# Tuning a nanobody against Bartonella BH12350

The starting design is a nanobody (VHH) that sits against a largely helical patch of the UPF0102 protein BH12350 from Bartonella, using all three CDR loops and part of its framework.

Target: MGKTTQKGHRQKSFYRGVRAEKWAAWWLRCKGFHIAEIRFKTKCGEIDLIARRGNLVLIVEVKARSTLAEAMAAVSRVNERRIEAAADIWLARQKDRALLCVRFDLIAILPWRWPQHIPAFFMSNK

Starting nanobody: EVQLVESGGGLVQPGGSLRLSCAASGFTFSDATMSWVRQAPGKGLEWVATIVRDDNSTDYVDSVKGRFTISRDNAKKSLYLQMNSLRAEDTAVYYCAKYSARRRNPYSRGQGTLVTVSS

The two are predicted to dock like this:
Amino acid sequence: MGKTTQKGHRQKSFYRGVRAEKWAAWWLRCKGFHIAEIRFKTKCGEIDLIARRGNLVLIVEVKARSTLAEAMAAVSRVNERRIEAAADIWLARQKDRALLCVRFDLIAILPWRWPQHIPAFFMSNK
Amino acid sequence: EVQLVESGGGLVQPGGSLRLSCAASGFTFSDATMSWVRQAPGKGLEWVATIVRDDNSTDYVDSVKGRFTISRDNAKKSLYLQMNSLRAEDTAVYYCAKYSARRRNPYSRGQGTLVTVSS
Repeated sequence: MGKTTQKGHRQKSFYRGVRAEKWAAWWLRCKGFHIAEIRFKTKCGEIDLIARRGNLVLIVEVKARSTLAEAMAAVSRVNERRIEAAADIWLARQKDRALLCVRFDLIAILPWRWPQHIPAFFMSNK
Repeated sequence: EVQLVESGGGLVQPGGSLRLSCAASGFTFSDATMSWVRQAPGKGLEWVATIVRDDNSTDYVDSVKGRFTISRDNAKKSLYLQMNSLRAEDTAVYYCAKYSARRRNPYSRGQGTLVTVSS
């Protein structure tokens, strides 16, 4: 097997990311969430998934990595300011925004394991 | 306590202009994403425009793009909406709103200012 080209590497990463987001969305649906957005993009930021169950809104970052520790480390490098700004834009558009409660979650997609859903993983107030 | 006080509404003819202002207090204004929302008579709330924590990035509902400009002055703790080329469908009560994902109540809005576009 020869070395992978730069184009081949980016195509594989893109398809892996798309599968990871679909797998995470499926997992959330099993937990009773409705998926409001997949890859919600704005001028100031992007969110991997937005899901709702009643008045609870999840702003979800999805990380496909070899280990949970790597997935958690990848989220610590996420630009929280940009994710928060994108979440604010989405929430501003909702007619029932005054009733909504927001939580920022990680879903790690790991090889040969069920999705690992870590509630309130980032943007927590200490 | 968060306080948002809107002003600048009034009666204007189609094609006219108005500038809305919102005086904010009770929170760190420079850290907040601010929005304008509106409610036409007998209708639900409609999002109009959002400006993130500084003036770097704005977003608008399609029906007002090119006509409305949201801006802020962090030193004066004020939010603005310049409305040009006003149309009858812009008639509504306009509310200044803020969001904070880190609070139990992530949404606050003022009492609103009425804009009427009529001949």

Numbering is sequential along each chain, not an antibody scheme. In CDR1, Thr33 hydrogen bonds to target Asp88. In CDR2, Arg53, Asp54 and Asp59 form salt bridges with target Glu84, Arg81 and Arg93, respectively. Framework Trp47 rests on target Ala92 and Arg93, while CDR3 covers target Leu91, Arg97, Ala98 and Phe104.

Every structure and outcome here is computed, and nothing is measured. Mutations are always in the nanobody, and each design is built from and compared with the best so far, called the template.

## Design 1: Thr33→Val

With Thr33→Val, predicted binding is weaker. Valine is about the size of threonine but lacks the hydroxyl that bonds to target Asp88. Losing that bond is the likely cause, although the variant has no reliable pose to inspect.

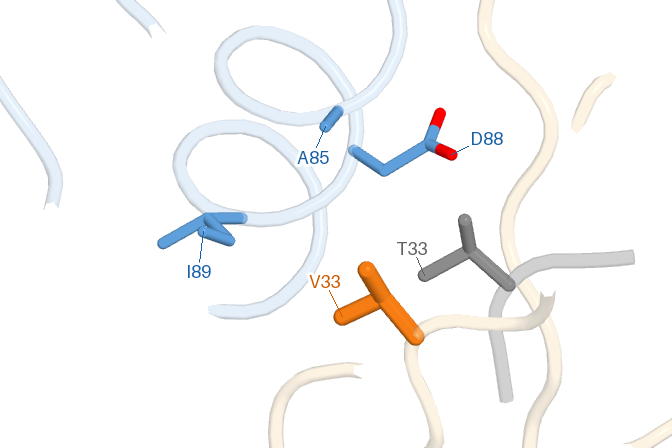
Thr33→Val beside target Ala85, Asp88 and Ile89, with the old side chain gray, the new one orange and target residues blue. Throughout, dashed lines are the polar contacts of just the one model drawn; a bond that most other predictions lack is treated as absent in the text.

## Design 2: Arg53→Trp, Arg103→Asn, Tyr107→Ile

Combining Arg53→Trp in CDR2 with Arg103→Asn and Tyr107→Ile in CDR3 ranks worse. It removes the charge that pairs with target Glu84 and the ring lying against target Arg97 and Ala98, while Arg103 has no stable contact to lose. The new pose is uncertain, and no single mutation can be blamed.

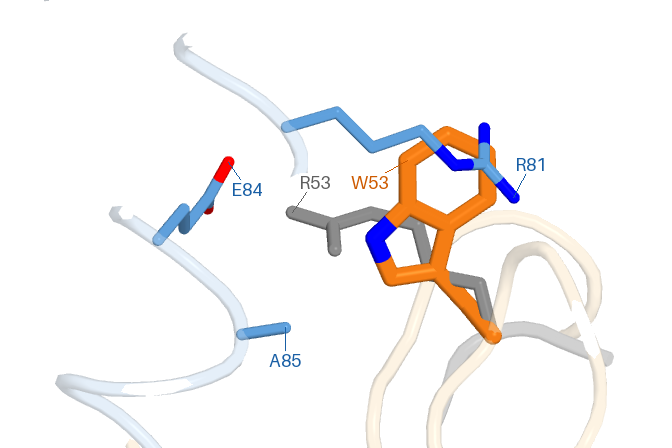
Arg53→Trp, overlaid on the template's pose, near target Arg81, Glu84 and Ala85.

## Design 3: Arg53→Glu, Asn56→Gly, Ser57→Tyr

The CDR2 mutations Arg53→Glu, Asn56→Gly and Ser57→Tyr are expected to reduce affinity. Asn56 and Ser57 contribute little contact in the template, but reversing the charge at 53 would put an acid beside target Glu84. Repulsion is plausible, though there is no dependable pose to confirm it.

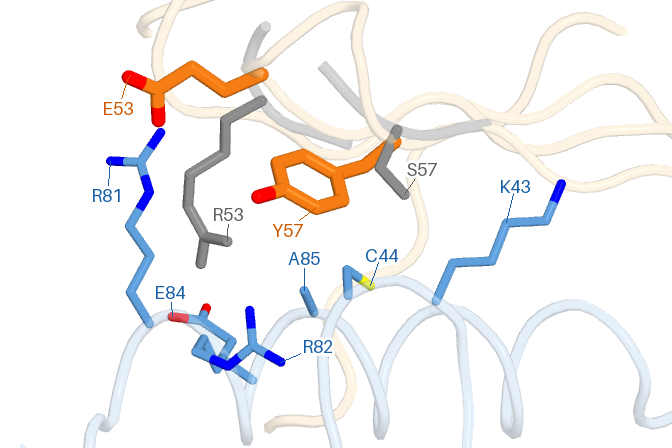
Arg53→Glu and Ser57→Tyr, overlaid on the template's pose, near target Lys43, Cys44, Arg81 and Glu84.

## Design 4: Asp59→Leu, Tyr107→Asp

Asp59→Leu with Tyr107→Asp is predicted to bind worse. Leucine cannot keep the salt bridge to target Arg93, and aspartate offers target Arg97 and Ala98 much less surface than a ring. Either loss could matter, and the variant cannot be placed with confidence.

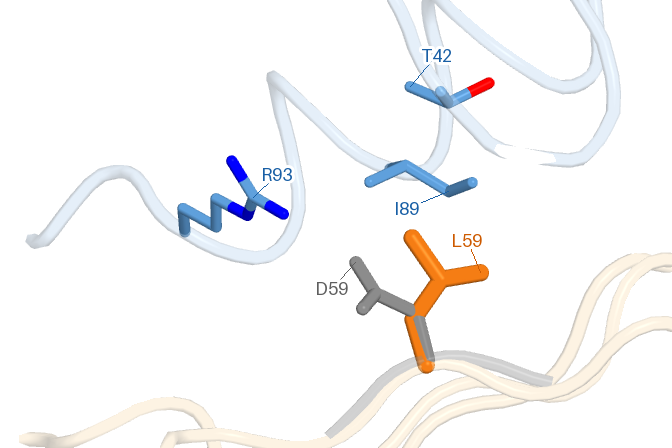
Asp59→Leu, overlaid on the template's pose, near target Thr42, Ile89 and Arg93.

## Design 5: Ser57→Tyr

On its own, Ser57→Tyr ranks about the same. Serine only grazes target Lys43 and Cys44, whereas tyrosine lies against both and reaches Ile89. The added contact brings no evident benefit, so the starting design remains the template.

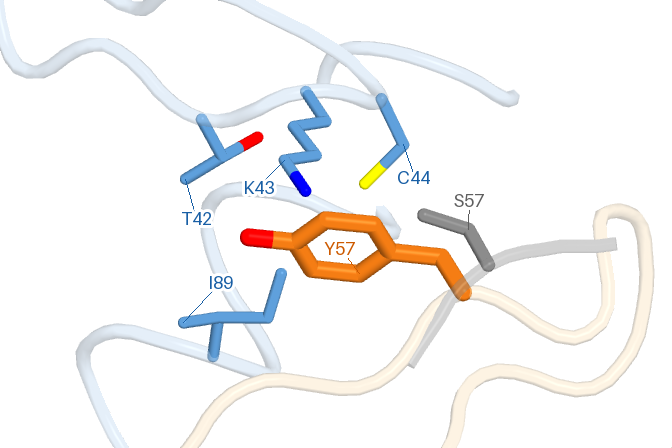
Ser57→Tyr with target Thr42, Lys43, Cys44 and Ile89.

## Design 6: Ala32→Ser, Asn105→Gly

Ala32→Ser in CDR1 and Asn105→Gly in CDR3 leave predicted binding essentially unchanged. Position 32 stays off the target, and Gly105 just brushes target Leu100 and Cys101. Nearby, nanobody Ala101 gains contact with target Ala87 and nanobody Arg102 pairs with target Glu84, but neither mutation is kept.

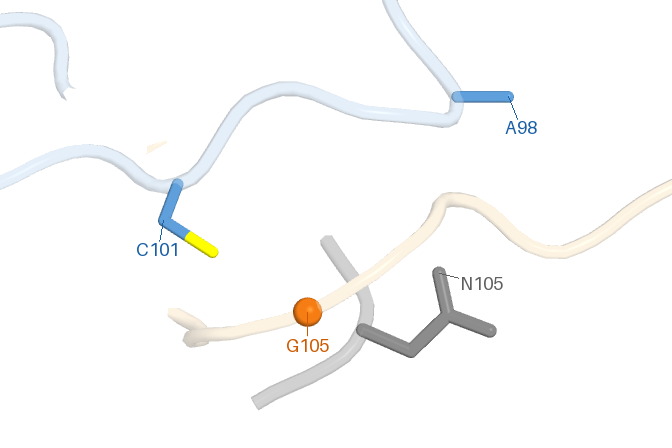
Asn105→Gly with target Ala98 and Cys101.

## Design 7: Arg53→Glu, Asn56→Asp

The modelled interface deteriorates with Arg53→Glu and Asn56→Asp, and no trustworthy pose emerges. As in design 3, an acid replaces the partner of target Glu84. The repeat suggests that glutamate suits position 53 poorly, although neither design tests it alone.

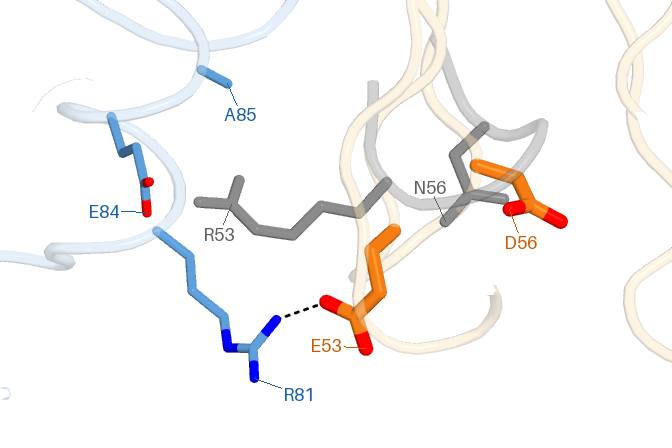
Arg53→Glu and Asn56→Asp with target Arg81, Glu84 and Ala85.

## Design 8: Arg53→Trp, Ser57→Ile

With Arg53→Trp and Ser57→Ile, predicted binding is far stronger, and this design becomes the template. Trp53 gives up the salt bridge to target Glu84, but rests on target Arg81 and Ala85 and removes a positive charge from beside Arg81. Ile57 settles against target Lys43 and Cys44, which serine hardly reaches.

Better nonpolar packing may explain the gain, but the credit belongs to the pair. Trp53 also appears in design 2, so it does not guarantee an improvement.

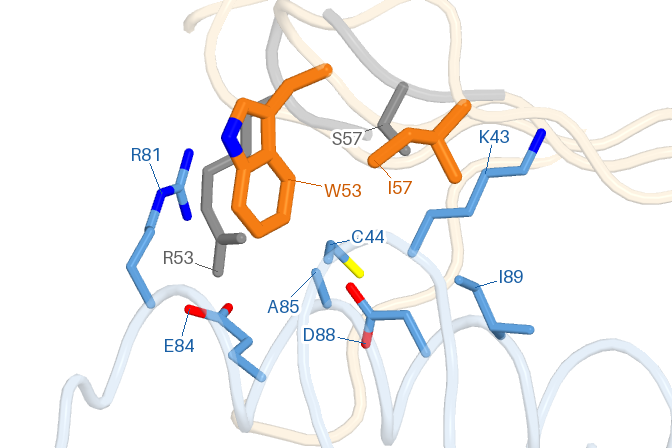
Arg53→Trp and Ser57→Ile with target residues including Lys43, Cys44, Arg81 and Ala85.

## Design 9: Val52→Met, Asp59→Tyr, Arg103→Thr

Val52→Met, Asp59→Tyr and Arg103→Thr together rank far worse. In the template, Val52 of CDR2 touches target Ile89 and Asp59 pairs with target Arg93, while Arg103 is peripheral. Larger side chains at 52 and 59 may crowd the helix as well as cost the salt bridge, but the pose is too uncertain to tell.

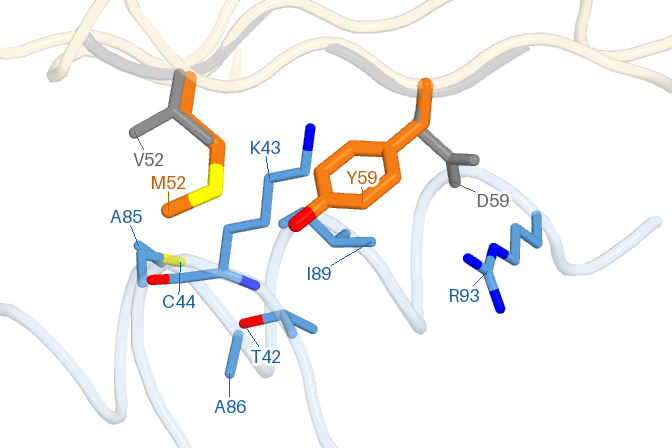
Val52→Met and Asp59→Tyr, overlaid on the template's pose, near target Cys44, Ala85, Ile89 and Arg93.

## Design 10: Asp31→Gln, Asp59→Tyr, Arg102→Ile

Predicted binding is far weaker after Asp31→Gln, Asp59→Tyr and Arg102→Ile. The template's Asp31 and Asp59 pair with target Arg81 and Arg93, and its Arg102 lies against target Glu84. Removing a charge from each CDR probably spoils the electrostatic match, though the variant has no convincing pose.

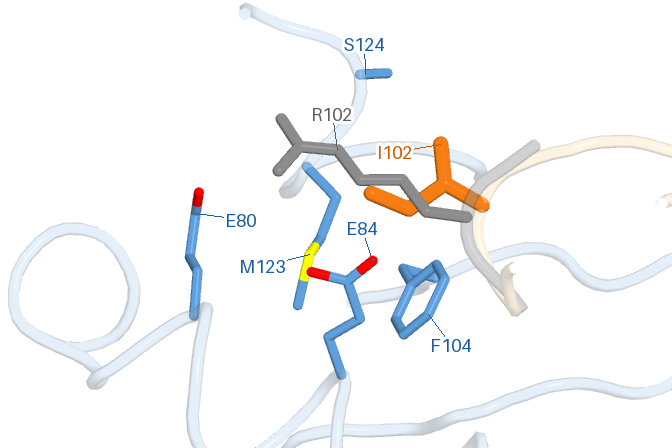
Arg102→Ile with target Glu80, Glu84, Phe104, Met123 and Ser124.

## Design 11: Arg103→Ala

Arg103→Ala makes no real difference to the ranking and is not kept. Arginine only skims target Asn125, and alanine makes no lasting contact. This side chain looks dispensable, which points to the other mutations as the likelier problems in designs 2 and 9.

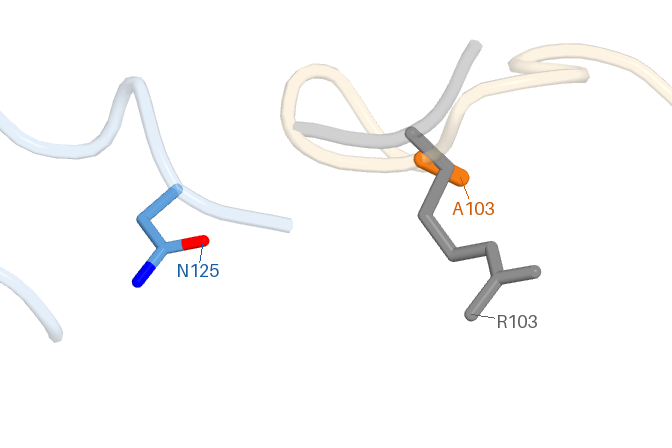
Arg103→Ala with target Asn125.

## Design 12: Tyr99→Ile

Tyr99→Ile in CDR3 is expected to enhance affinity greatly, and it joins the template. Tyrosine contacts target Leu91 and Arg97 and hydrogen bonds to the Arg97 backbone. Isoleucine loses that bond and sits against target Asp88, Leu91 and Ala92 instead.

As the only mutation, it earns the credit. A compact, branched side chain seems to fit this face of the helix well enough to outweigh the lost hydrogen bond.

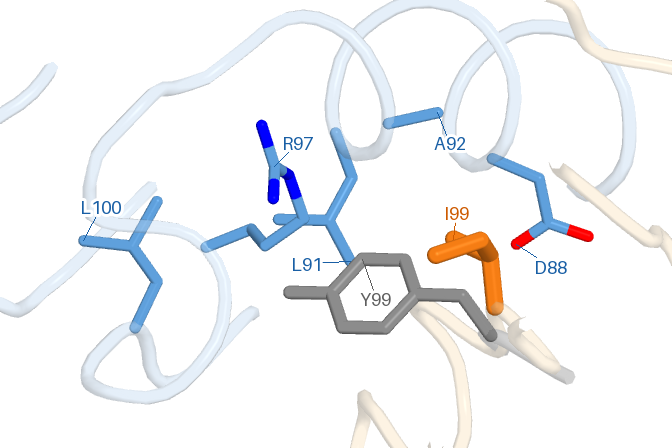
Tyr99→Ile with target Asp88, Leu91, Ala92, Arg97 and Leu100.

## Design 13: Thr33→Asn, Arg102→Asn, Arg103→Gln

The design with Thr33→Asn, Arg102→Asn and Arg103→Gln is predicted to bind far worse. Asn102 still touches the target but loses arginine's salt bridges to target Glu80 and Glu84 and its hydrogen bond to the Ser124 backbone, which is probably costly. Asn33 keeps the bond to target Asp88, although nanobody Ile99 loses contact with that residue. Position 103 stays marginal.

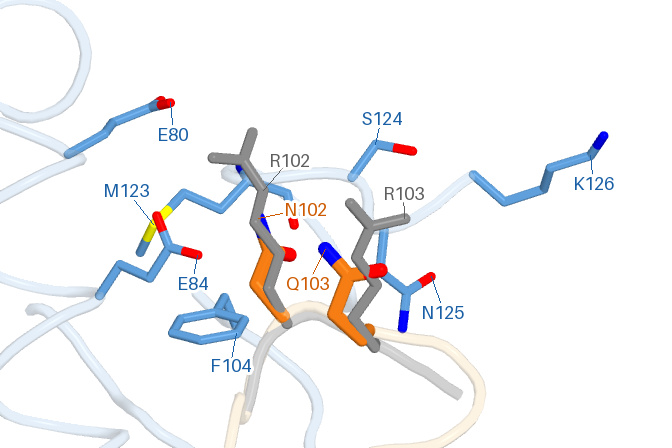
Arg102→Asn and Arg103→Gln with target residues including Glu80, Glu84, Ser124 and Asn125.

## Design 14: Trp53→Arg, Arg103→Ser, Tyr107→Phe

The modelled interface improves with Trp53→Arg, Arg103→Ser and Tyr107→Phe, and all three are carried forward. Phe107 keeps tyrosine's contacts with target Arg97 and Ala98, and Ser103 remains peripheral. Arg53 trades tryptophan's packing for a like charge near target Arg81, but neighbouring nanobody Asp54 now pairs with that arginine.

In CDR3, Pro106 reaches target Ala98, and Arg102 gains target Phe104 while losing its bridge to Glu80. The mutated residues' own contacts do not explain the gain, so these indirect shifts may contribute.

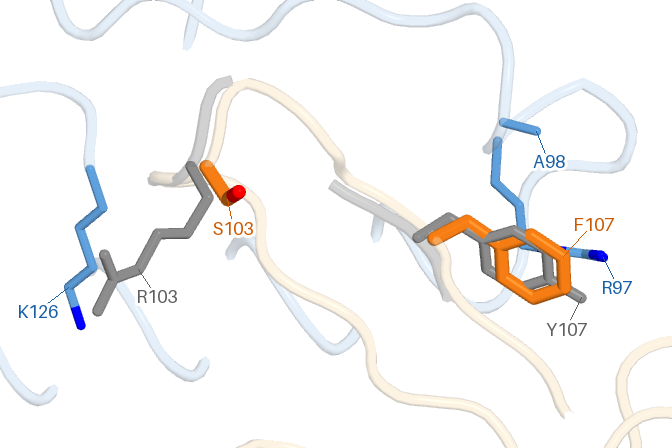
Tyr107→Phe and Arg103→Ser with target Arg97, Ala98 and Lys126.

## Design 15: Thr33→Val, Ile57→Gln

Thr33→Val plus Ile57→Gln ranks far worse. Val33 touches target Asp88 without hydrogen bonding to it, and Gln57 keeps target Lys43 but loses Cys44. Nanobody Pro106 also leaves target Ala98, and a new salt bridge from nanobody Arg53 to Asp88 does not compensate. Design 1 makes the missing hydroxyl a likely contributor.

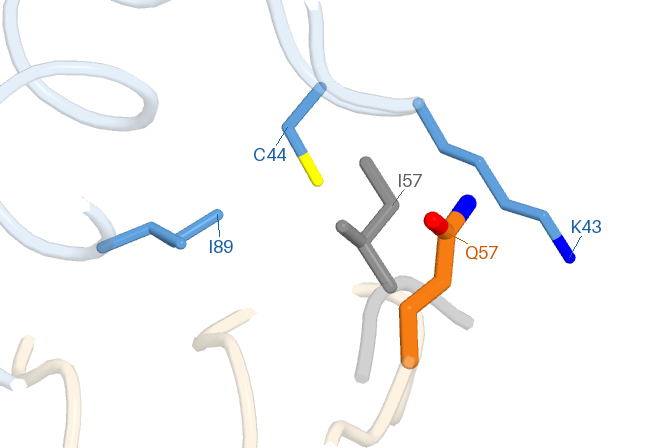
Ile57→Gln with target Lys43, Cys44 and Ile89.

## Design 16: Thr33→Asn, Arg53→Lys

Thr33→Asn and Arg53→Lys are expected to reduce affinity sharply. Asn33 hydrogen bonds to target Asp88 but no longer packs against it, and Lys53 pairs with target Glu84 while approaching the positive Lys126. Nanobody Val52 and Ile99 lose their contacts with target Ile89 and Asp88, respectively. Read alongside design 13, this suggests that threonine's shape matters as well as its hydrogen bond.

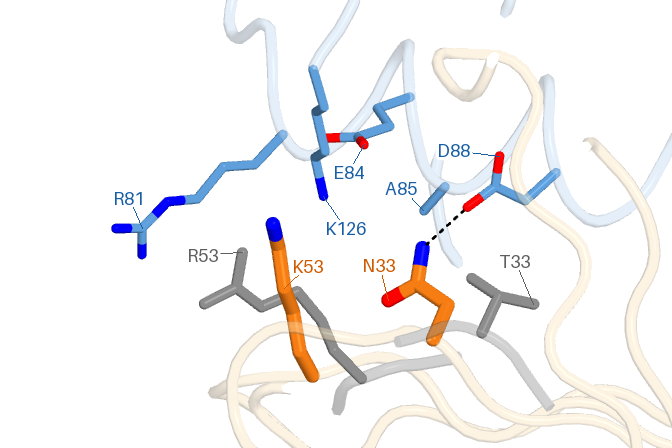
Thr33→Asn and Arg53→Lys with target Arg81, Glu84, Ala85, Asp88 and Lys126.

## Design 17: Ile99→Val

Predicted binding holds about level with Ile99→Val, and the template keeps isoleucine. The shorter valine loses target Asp88 but still covers Leu91 and Ala92, so those nonpolar contacts appear to be the important ones here.

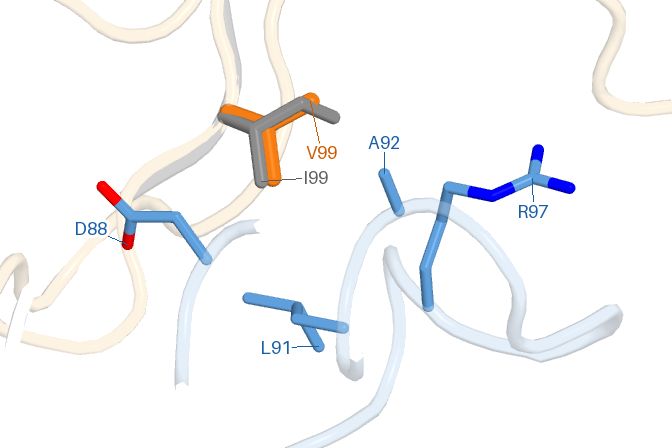
Ile99→Val with target Asp88, Leu91, Ala92 and Arg97.

## Design 18: Asp54→Asn, Asp59→Thr, Arg104→Pro

With Asp54→Asn, Asp59→Thr and Arg104→Pro, the nanobody is predicted to bind worse. The salt bridges to target Arg81 and Arg93 disappear, which probably outweighs a new one between nanobody Arg53 and target Glu84. Arg104 has little contact to lose, but proline could reshape CDR3, where Pro106 slips off target Ala98.

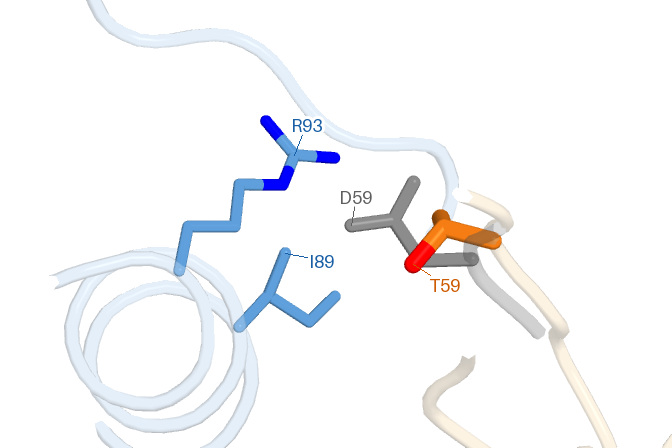
Asp59→Thr with target Ile89 and Arg93.

## The final design

Design 14 is the best overall and ranks far better than the start, with a confidently predicted interface. Its net mutations are Ser57→Ile, Tyr99→Ile, Arg103→Ser and Tyr107→Phe, since position 53 returns to arginine.

Final nanobody: EVQLVESGGGLVQPGGSLRLSCAASGFTFSDATMSWVRQAPGKGLEWVATIVRDDNITDYVDSVKGRFTISRDNAKKSLYLQMNSLRAEDTAVYYCAKISARSRNPFSRGQGTLVTVSS

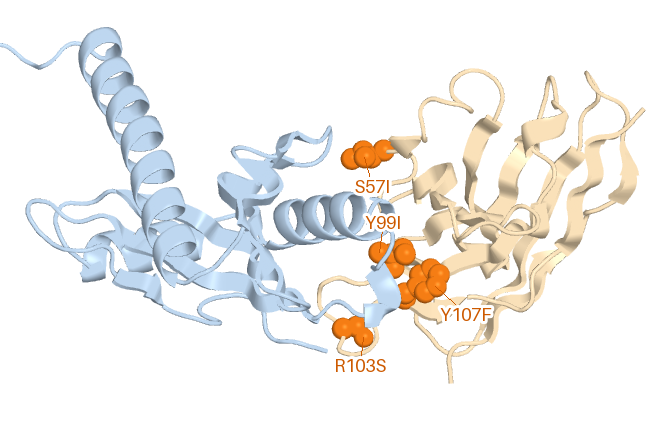
The final complex, with the target pale blue, the nanobody pale orange and side chains that differ from the start as orange spheres.

## What this target wants from a binder

The predictions favor compact nonpolar side chains along the target's helix. The clearest case is nanobody position 99, where isoleucine or valine covers target Leu91 and Ala92. Around it, Trp47 rests on target Ala92 and Arg93, Val52 on Ala85 and Ile89, and an aromatic ring at 107 on Arg97 and Ala98. Ile57 seems to suit the target loop at Lys43 and Cys44, though it is never tested alone.

They also favor specific polar partners: threonine at 33 for target Asp88, aspartates at 54 and 59 for target Arg81 and Arg93, and arginine at 102 for target Glu84 and the C-terminal tail. Of these, only Thr33 is supported by a single mutation. Position 103 tolerates a small side chain.

The predictions argue against valine at 33 and a return to tyrosine at 99. Less directly, because the evidence comes from combined mutations, they disfavor asparagine at 33, glutamate at 53, losing the ring at 107, and removing the charges at 54, 59 or 102.